The binder covered a mixed surface on a GNAT family acetyltransferase from Oscillospiraceae: a proline-bearing loop with accessible backbone, a strand edge beside a hydrophobic patch, and a polar, acidic loop.

Target sequence: MIREITTADREVFLQLLDEFYHSPAVLHPVPRTYFERTFQEVTSGSPYARAYLLECGGAPAGYAQLSFTYSTEAGGRVIWVEELYVRPQYQGRGLGGAFFRFLEETYAGQAARIRLEVEPDNDGARRLYGRVGFEELPYMQMCRDFPAE

The binder was a nanobody (VHH), with this starting sequence: QVQLVESGGGMVQPGGSLRLSCAASGFTSKIKGMSWVRRAPGKGPEWVSTIRLDGGDTSYADSVKGRFTISRDNAKNTLYLQMNSLKPEDTALYYCTAVKHYSKLAFYDDDFYWGQGTQVTVSS

Co-folded model of the target and the binder:
Amino acid sequence: MIREITTADREVFLQLLDEFYHSPAVLHPVPRTYFERTFQEVTSGSPYARAYLLECGGAPAGYAQLSFTYSTEAGGRVIWVEELYVRPQYQGRGLGGAFFRFLEETYAGQAARIRLEVEPDNDGARRLYGRVGFEELPYMQMCRDFPAE
Amino acid sequence: QVQLVESGGGMVQPGGSLRLSCAASGFTSKIKGMSWVRRAPGKGPEWVSTIRLDGGDTSYADSVKGRFTISRDNAKNTLYLQMNSLKPEDTALYYCTAVKHYSKLAFYDDDFYWGQGTQVTVSS
């Protein structure tokens, strides 16, 4: 089952973020206060971010986090799949695919584009995303951080 | 394909030390990060420590900081966890895990590798 995070999910959501951000897949850990800020953002009716709990047999199996932008190039609202984490014991059960189908069904007629990030040399993930209907955008991402206050 | 095999577990009294090893074999040249994760009886997975292979950056869970040290021997493709001042709470099955790619979408296991685990038991 895939459902939106509520305030009742605080402990499980923070636990899932903690598991993921300490995994070797993430560039670096972040302060726990960032997880708490995210929880407040996604449970406060934010126009910018939304989070989902993935459940398997009633147990928390993972989470997903979206962000929303607007793009003239896309002609509308753009959904970014910012994070999608499935606990190792629940991997291989199609939960990732179920989440992408859920996005298609939920945001049909509301969004113009779904985006995600993948490393250029990650051929396996790129093939997977191609099968789900994603195409490459030929832009490189760049960032500049504001100082932490 | 990467295969990870943990060893070095066993029984030890509180206050004792153990050194876990994780031997990586197969196509290991693109591994970007490795971690130790543990699962205590009746609990879910708990992250212990991570090492980045490009810069040697390390991080630790608060519950083990100052007692455990993660390291890697690049020539041997072996990850280590030196565990000192062991407590009964450290009793768990310890897993080694590795990735070849950084990703915020970790739901597919194609480039995410796990070992089978090595048991650590701390009791008097």

Numbering is sequential along each chain and follows no antibody scheme. All structures and outcomes were computed, and none was measured. At the start, the binder's CDR3 loop paired with the strand edge and reached both target loops, helped by CDR1, CDR2 and the framework. Each mutant was made from, and compared with, the best design so far, called the incumbent.

With D54G/H101G, the complex was predicted to be far less stable. Binder Asp54, in CDR2, had no steady contact, whereas His101, in CDR3, had hydrogen-bonded to target Glu119 and lain against Asp121 and Asn122. The mutant could not be placed reliably. Losing the histidine was a plausible cause, although either glycine could also have loosened its loop.

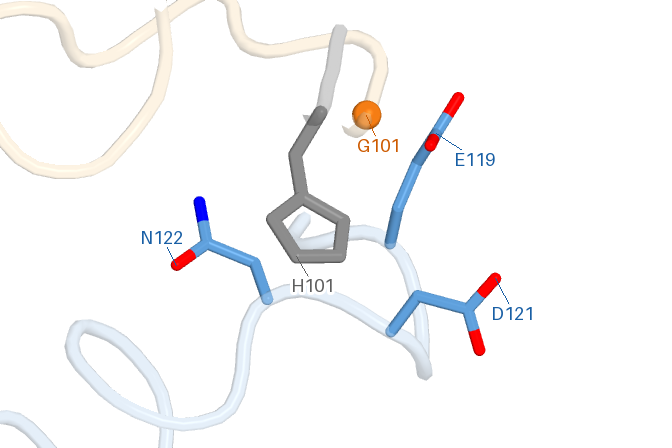
H101G is shown with target Glu119, Asp121 and Asn122, the old side chain in gray, the new residue in orange and the target's residues in blue. Here and below, any dashes link polar atoms that lie close in one sampled model; some don't hold up in repeat predictions, and the text doesn't count them.

S35W/R52Y likely left complex formation about unchanged, and was not kept. In CDR1, Trp35 retained serine's contact with target Pro24 and added Ser23. In CDR2, Tyr52 traded arginine's hydrogen bonds to the backbone of target Pro24, Val26 and Leu27 for bonding to the Ser23 backbone and contact with Pro29. Gains and losses may have cancelled.

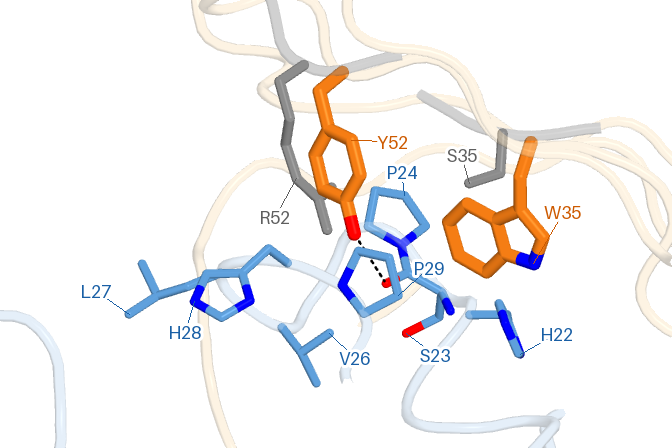
R52Y and S35W are shown along the target stretch from His22 to Pro29.

When H101N/A106W was made, modelled recognition of the target continued essentially unaltered, so the incumbent stayed. Binder Asn101 hydrogen-bonded to target Asp121 as well as Glu119. Trp106, in CDR3, preserved alanine's backbone pairing and spread beyond target Phe20 to Ser23, Ala25, Tyr85 and Pro88. Binder Arg52 lost hydrogen bonds, perhaps offsetting the added packing.

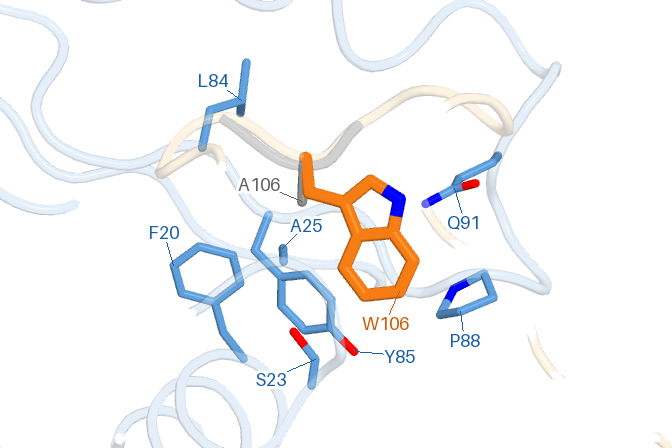
A106W is shown among target residues including Phe20, Ala25, Tyr85 and Pro88.

The model said that S35T/H101S weakened the interface. Binder Ser35 had touched target Pro24, and binder His101 the acidic loop, but no trustworthy arrangement emerged for the mutant. Serine may have been too short to stand in for histidine, though crowding by threonine's extra methyl group could not be excluded.

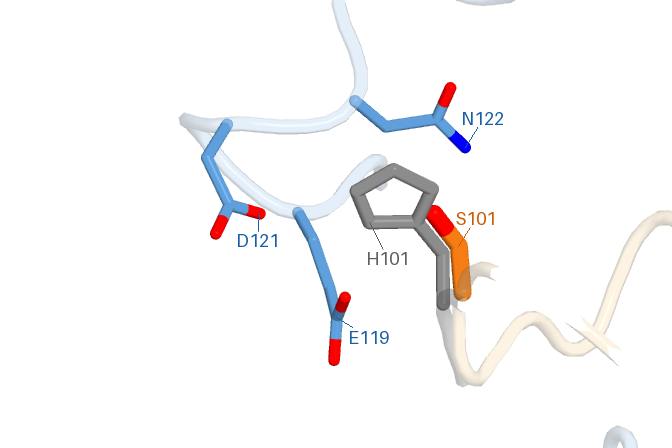
H101S is shown beside target Glu119, Asp121 and Asn122.

The H101Y/Y108R mutant was predicted to bind more tightly, and became the incumbent. Binder Tyr101 lay across target Glu119, Asp121 and Asn122, hydrogen-bonding to the Asp121 backbone where histidine had bonded to Glu119. Arg108, in CDR3, kept tyrosine's contact with target Leu128 and added Ala125. A broader ring plausibly suited the acidic loop, but neither replacement was tested alone.

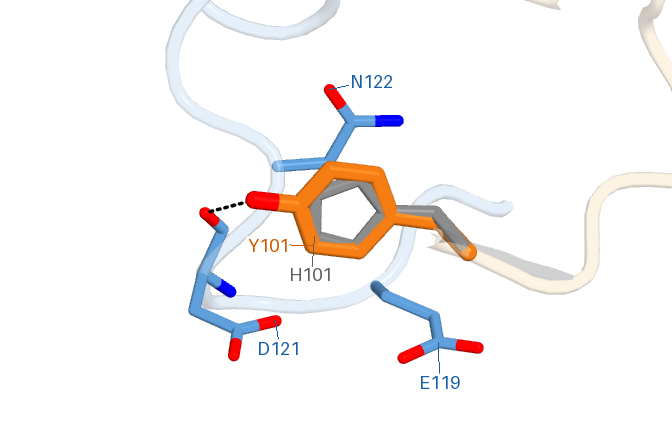
H101Y is shown with target Glu119, Asp121 and Asn122.

With S103T/L105V in CDR3, binding was expected to stay about level, and the incumbent remained. Binder Thr103 retained serine's backbone hydrogen bond to target Ala25. Binder Val105 still touched target Leu84 but fell short of Val81, Glu83 and Leu116, which leucine had reached. A smaller hydrophobic side chain apparently sufficed here.

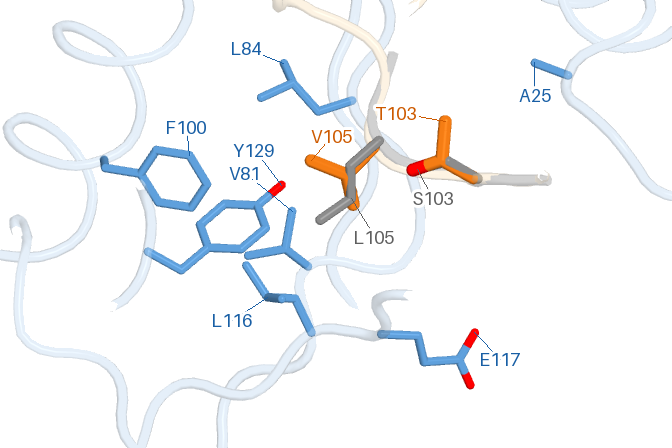
L105V and S103T are shown with target residues including Ala25, Val81, Leu84 and Leu116.

Once the binder acquired V99L/R108I, the computed complex was much less stable. Val99, in CDR3, had rested on target Pro24 and Ala25, and binder Arg108 on target Ala125 and Leu128. The mutant's position was too uncertain to reveal new contacts. Leucine may have crowded the loop, or the branched isoleucine may have fitted the target helix poorly.

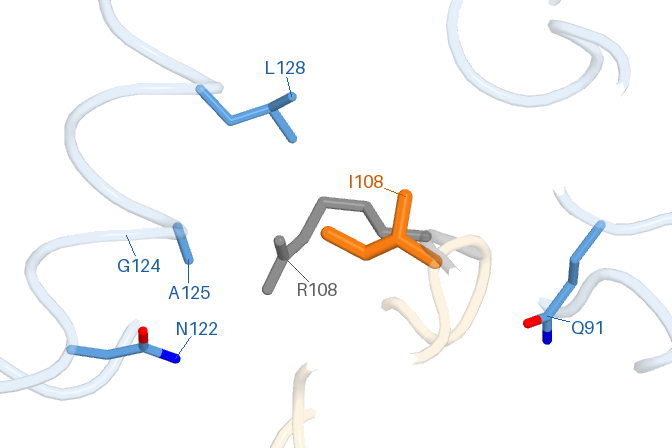
R108I is shown with target Gln91, Asn122, Gly124, Ala125 and Leu128.

V99A/A106L likely favored complex formation, and both replacements were carried forward. Binder Ala99 still met target Pro24 and Ala25, while binder Leu106 still touched target Phe20 and paired with the Leu84 and Val86 backbone. These unchanged partners did not explain the gain. CDR3 may have settled differently, since its Lys104 now touched target Phe20, and its Asp109 and Asp111 gained hydrogen bonds to target Gln91 and Asn122, respectively.

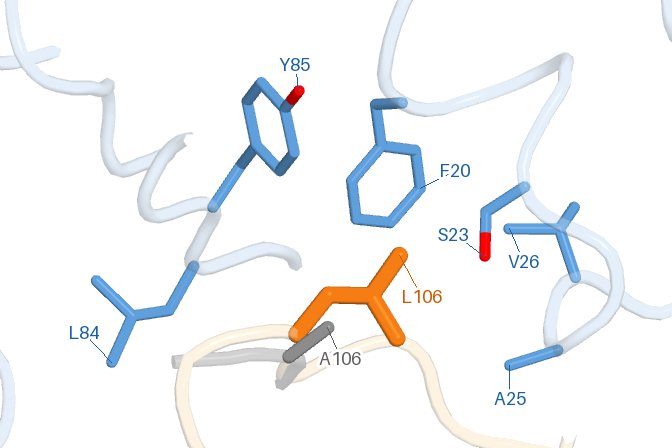
A106L is shown with target residues including Phe20, Leu84 and Tyr85.

When L105D/D109G was made, predicted recognition deteriorated sharply. Binder Asp105 kept contact with target Leu84 and hydrogen-bonded to Tyr129, but gave up Val81, Glu83 and Leu116. Binder Gly109 lost the backbone hydrogen bond to target Gln91. Burying a carboxylate among hydrophobic residues is usually costly, and glycine's flexibility may have added to the cost.

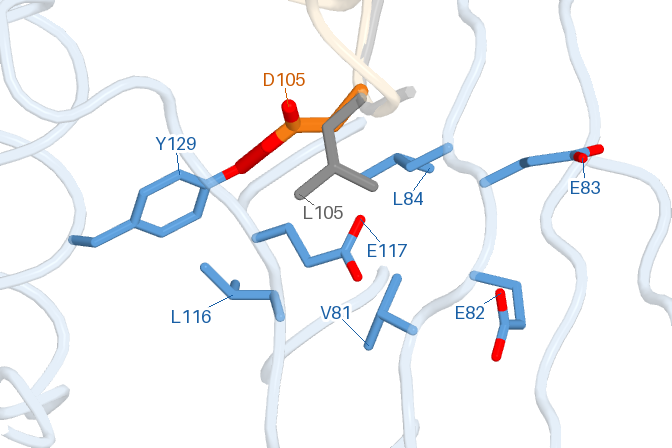
L105D is shown with target residues including Val81, Leu84, Leu116 and Tyr129.

According to the model, A99Y greatly weakened the interface. Binder Tyr99 touched target Pro24 but no longer Ala25, and binder Asp109 lost its hydrogen bond to target Gln91. Taken with the valine, leucine and alanine results, this lone replacement suggested that position 99 had little room.

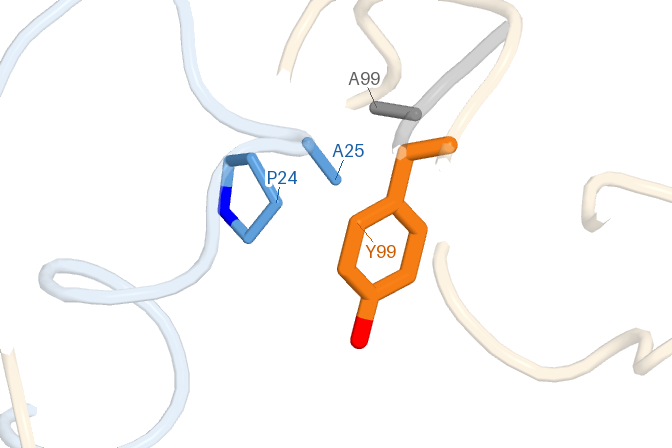
A99Y is shown beside target Pro24 and Ala25.

The G33A mutant was predicted to bind less tightly than the incumbent. Gly33, in CDR1, had only grazed target Pro24, and alanine pressed against it. Meanwhile binder Ser35 lost contact with that proline, and binder Thr50 lost its hydrogen bond to the backbone of target His22. The methyl group seemingly displaced more useful interactions.

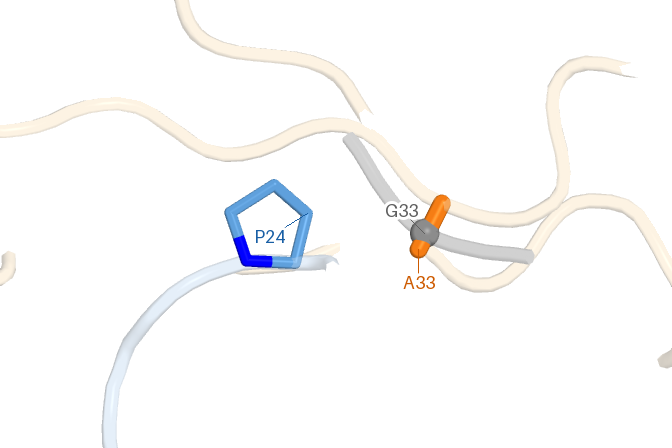
G33A is shown beside target Pro24.

With D111S, binding was expected to decrease relative to the incumbent. Asp111, in CDR3, had hydrogen-bonded to target Asn122, whereas serine made no lasting contact. Binder Arg108 also left target Gly124 and Ala125 and came close to the like-charged Arg131. The aspartate may therefore have helped position the binder's arginine too.

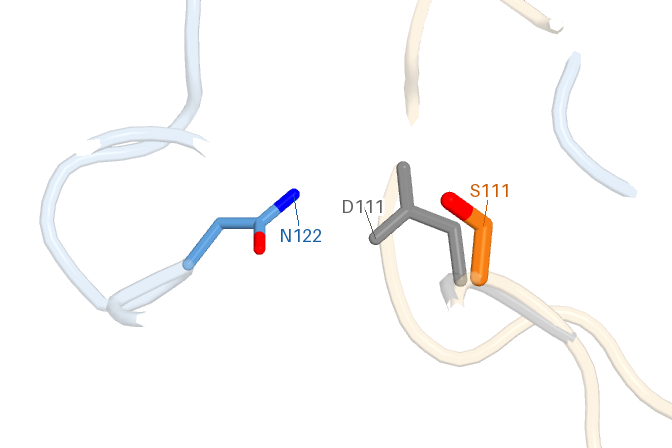
D111S is shown beside target Asn122.

After the binder acquired Y102F, the modelled complex was about as stable as before, and tyrosine was retained. Phe102, in CDR3, stopped packing against target Glu119 but kept its backbone hydrogen bond to it and its contact with target Leu27. The hydroxyl group thus appeared dispensable.

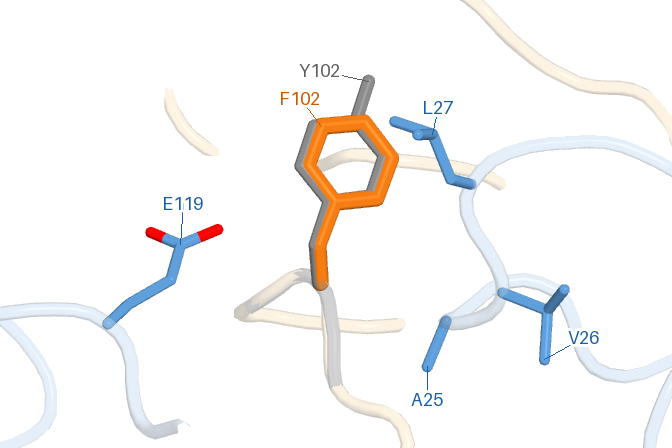
Y102F is shown with target Ala25, Val26, Leu27 and Glu119.

R52Y on its own likely favored complex formation, and gave a new incumbent. Binder Arg52 had hydrogen-bonded to the backbone of target Val26 and touched His28. Tyrosine bonded to the backbone of target Tyr21 and lay against Val26, His28 and Pro29, while binder Gly33 gained a backbone hydrogen bond to target Pro24. Aromatic rings often pack well against proline. The earlier neutral result with S35W/R52Y suggested that this benefit depended on the surrounding binder residues.

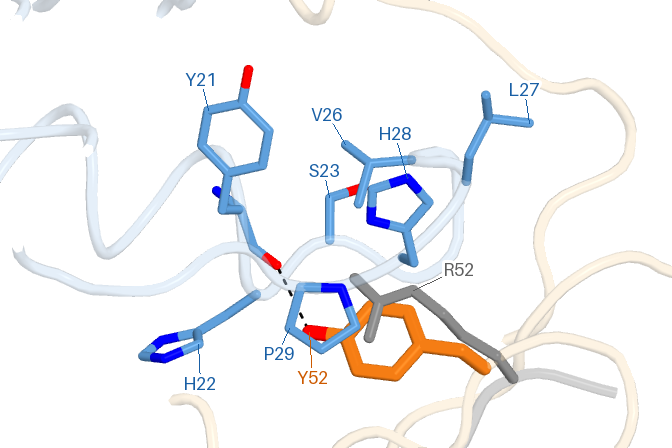
R52Y is shown with target residues including Tyr21, Val26, His28 and Pro29.

When G33N/S103L was made, computed recognition deteriorated severely. Binder Asn33 hydrogen-bonded to the backbone of target Pro24 and Val26, and binder Leu103 added packing to its backbone bond with target Ala25. However, binder Thr50, Tyr52 and Lys104 lost contact with target Pro24, Val26 and Phe20, respectively. Either larger side chain could have pushed the loop out of place.

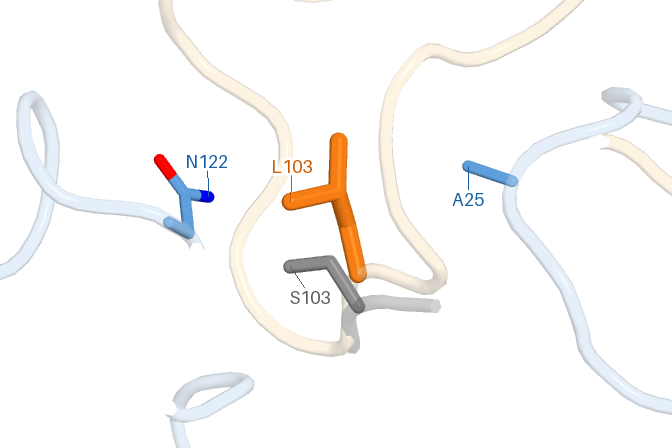
S103L is shown with target Ala25 and Asn122.

The model indicated that Y101G/R108Y left the interface far weaker. Binder Gly101 scarcely reached the acidic loop that tyrosine had covered, and binder Tyr108 met target Leu128 instead of Ala125. Loss of the ring at 101 was a plausible cause, consistent with the earlier glycine and serine mutants, but its effect was not isolated.

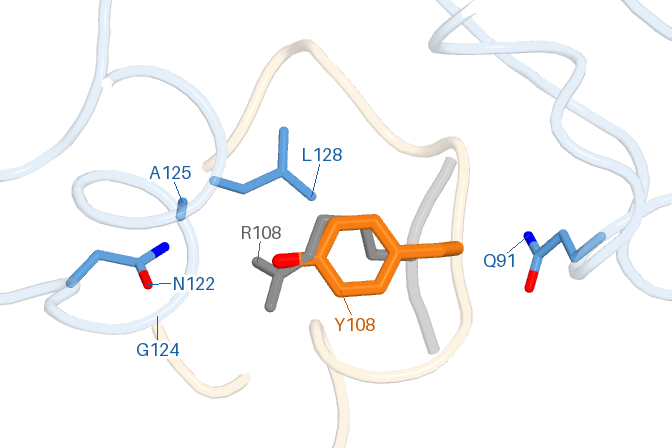
R108Y is shown with target Gln91, Asn122, Gly124, Ala125 and Leu128.

The T50N/S103F mutant was predicted to bind much less tightly than the incumbent. Thr50, in CDR2, had hydrogen-bonded to the backbone of target His22 and touched Pro24, whereas asparagine merely brushed that stretch. Binder Phe103 added packing against target Ala25, but binder Gly33 lost its bond to target Pro24. The lost threonine contacts, bulk at 103, or both may have been responsible.

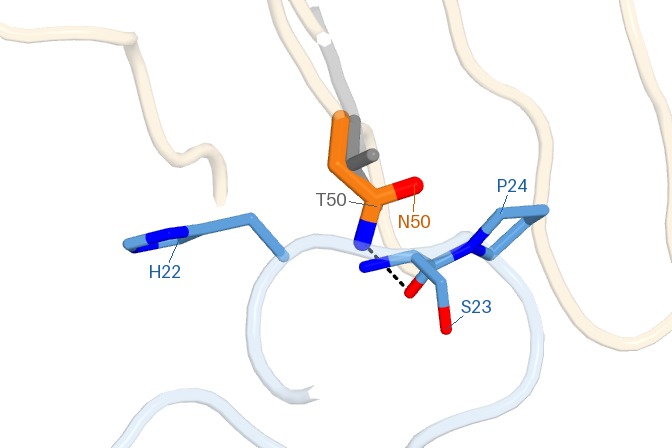
T50N is shown with target His22, Ser23 and Pro24.

The best design overall carried R52Y/V99A/H101Y/A106L/Y108R. It was predicted to bind far better than the starting nanobody, with a confidently modelled interface.

Final sequence: QVQLVESGGGMVQPGGSLRLSCAASGFTSKIKGMSWVRRAPGKGPEWVSTIYLDGGDTSYADSVKGRFTISRDNAKNTLYLQMNSLKPEDTALYYCTAAKYYSKLLFRDDDFYWGQGTQVTVSS

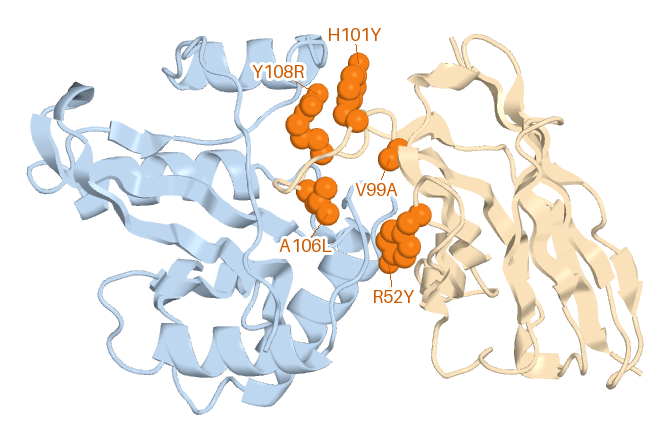
The whole final complex is shown with the target in pale blue, the binder in pale orange and the side chains that differ from the start as orange spheres.

The predictions favored a binder whose CDR3 backbone paired with target Leu84 and Val86. Binder Lys104 formed salt bridges with target Glu82 and Glu117, and binder Phe107 occupied the hydrophobic patch, though neither was varied. Between them, the models preferred a hydrophobic residue at 105 and accepted alanine, leucine or tryptophan at 106. Near the acidic loop they favored binder Tyr101 together with Arg108, retention of Asp111, and either tyrosine or phenylalanine at 102. Around target Pro24 they favored binder Tyr52 alongside compact residues: Gly33, Thr50, Ala99, and serine or threonine at 103.

The clearest things to avoid in the binder were tyrosine at 99, even a methyl group at 33, and serine at 111. Glycine or serine at 101, bulk at 103 and a negative charge at 105 also looked unfavorable, although those predictions came only from paired replacements.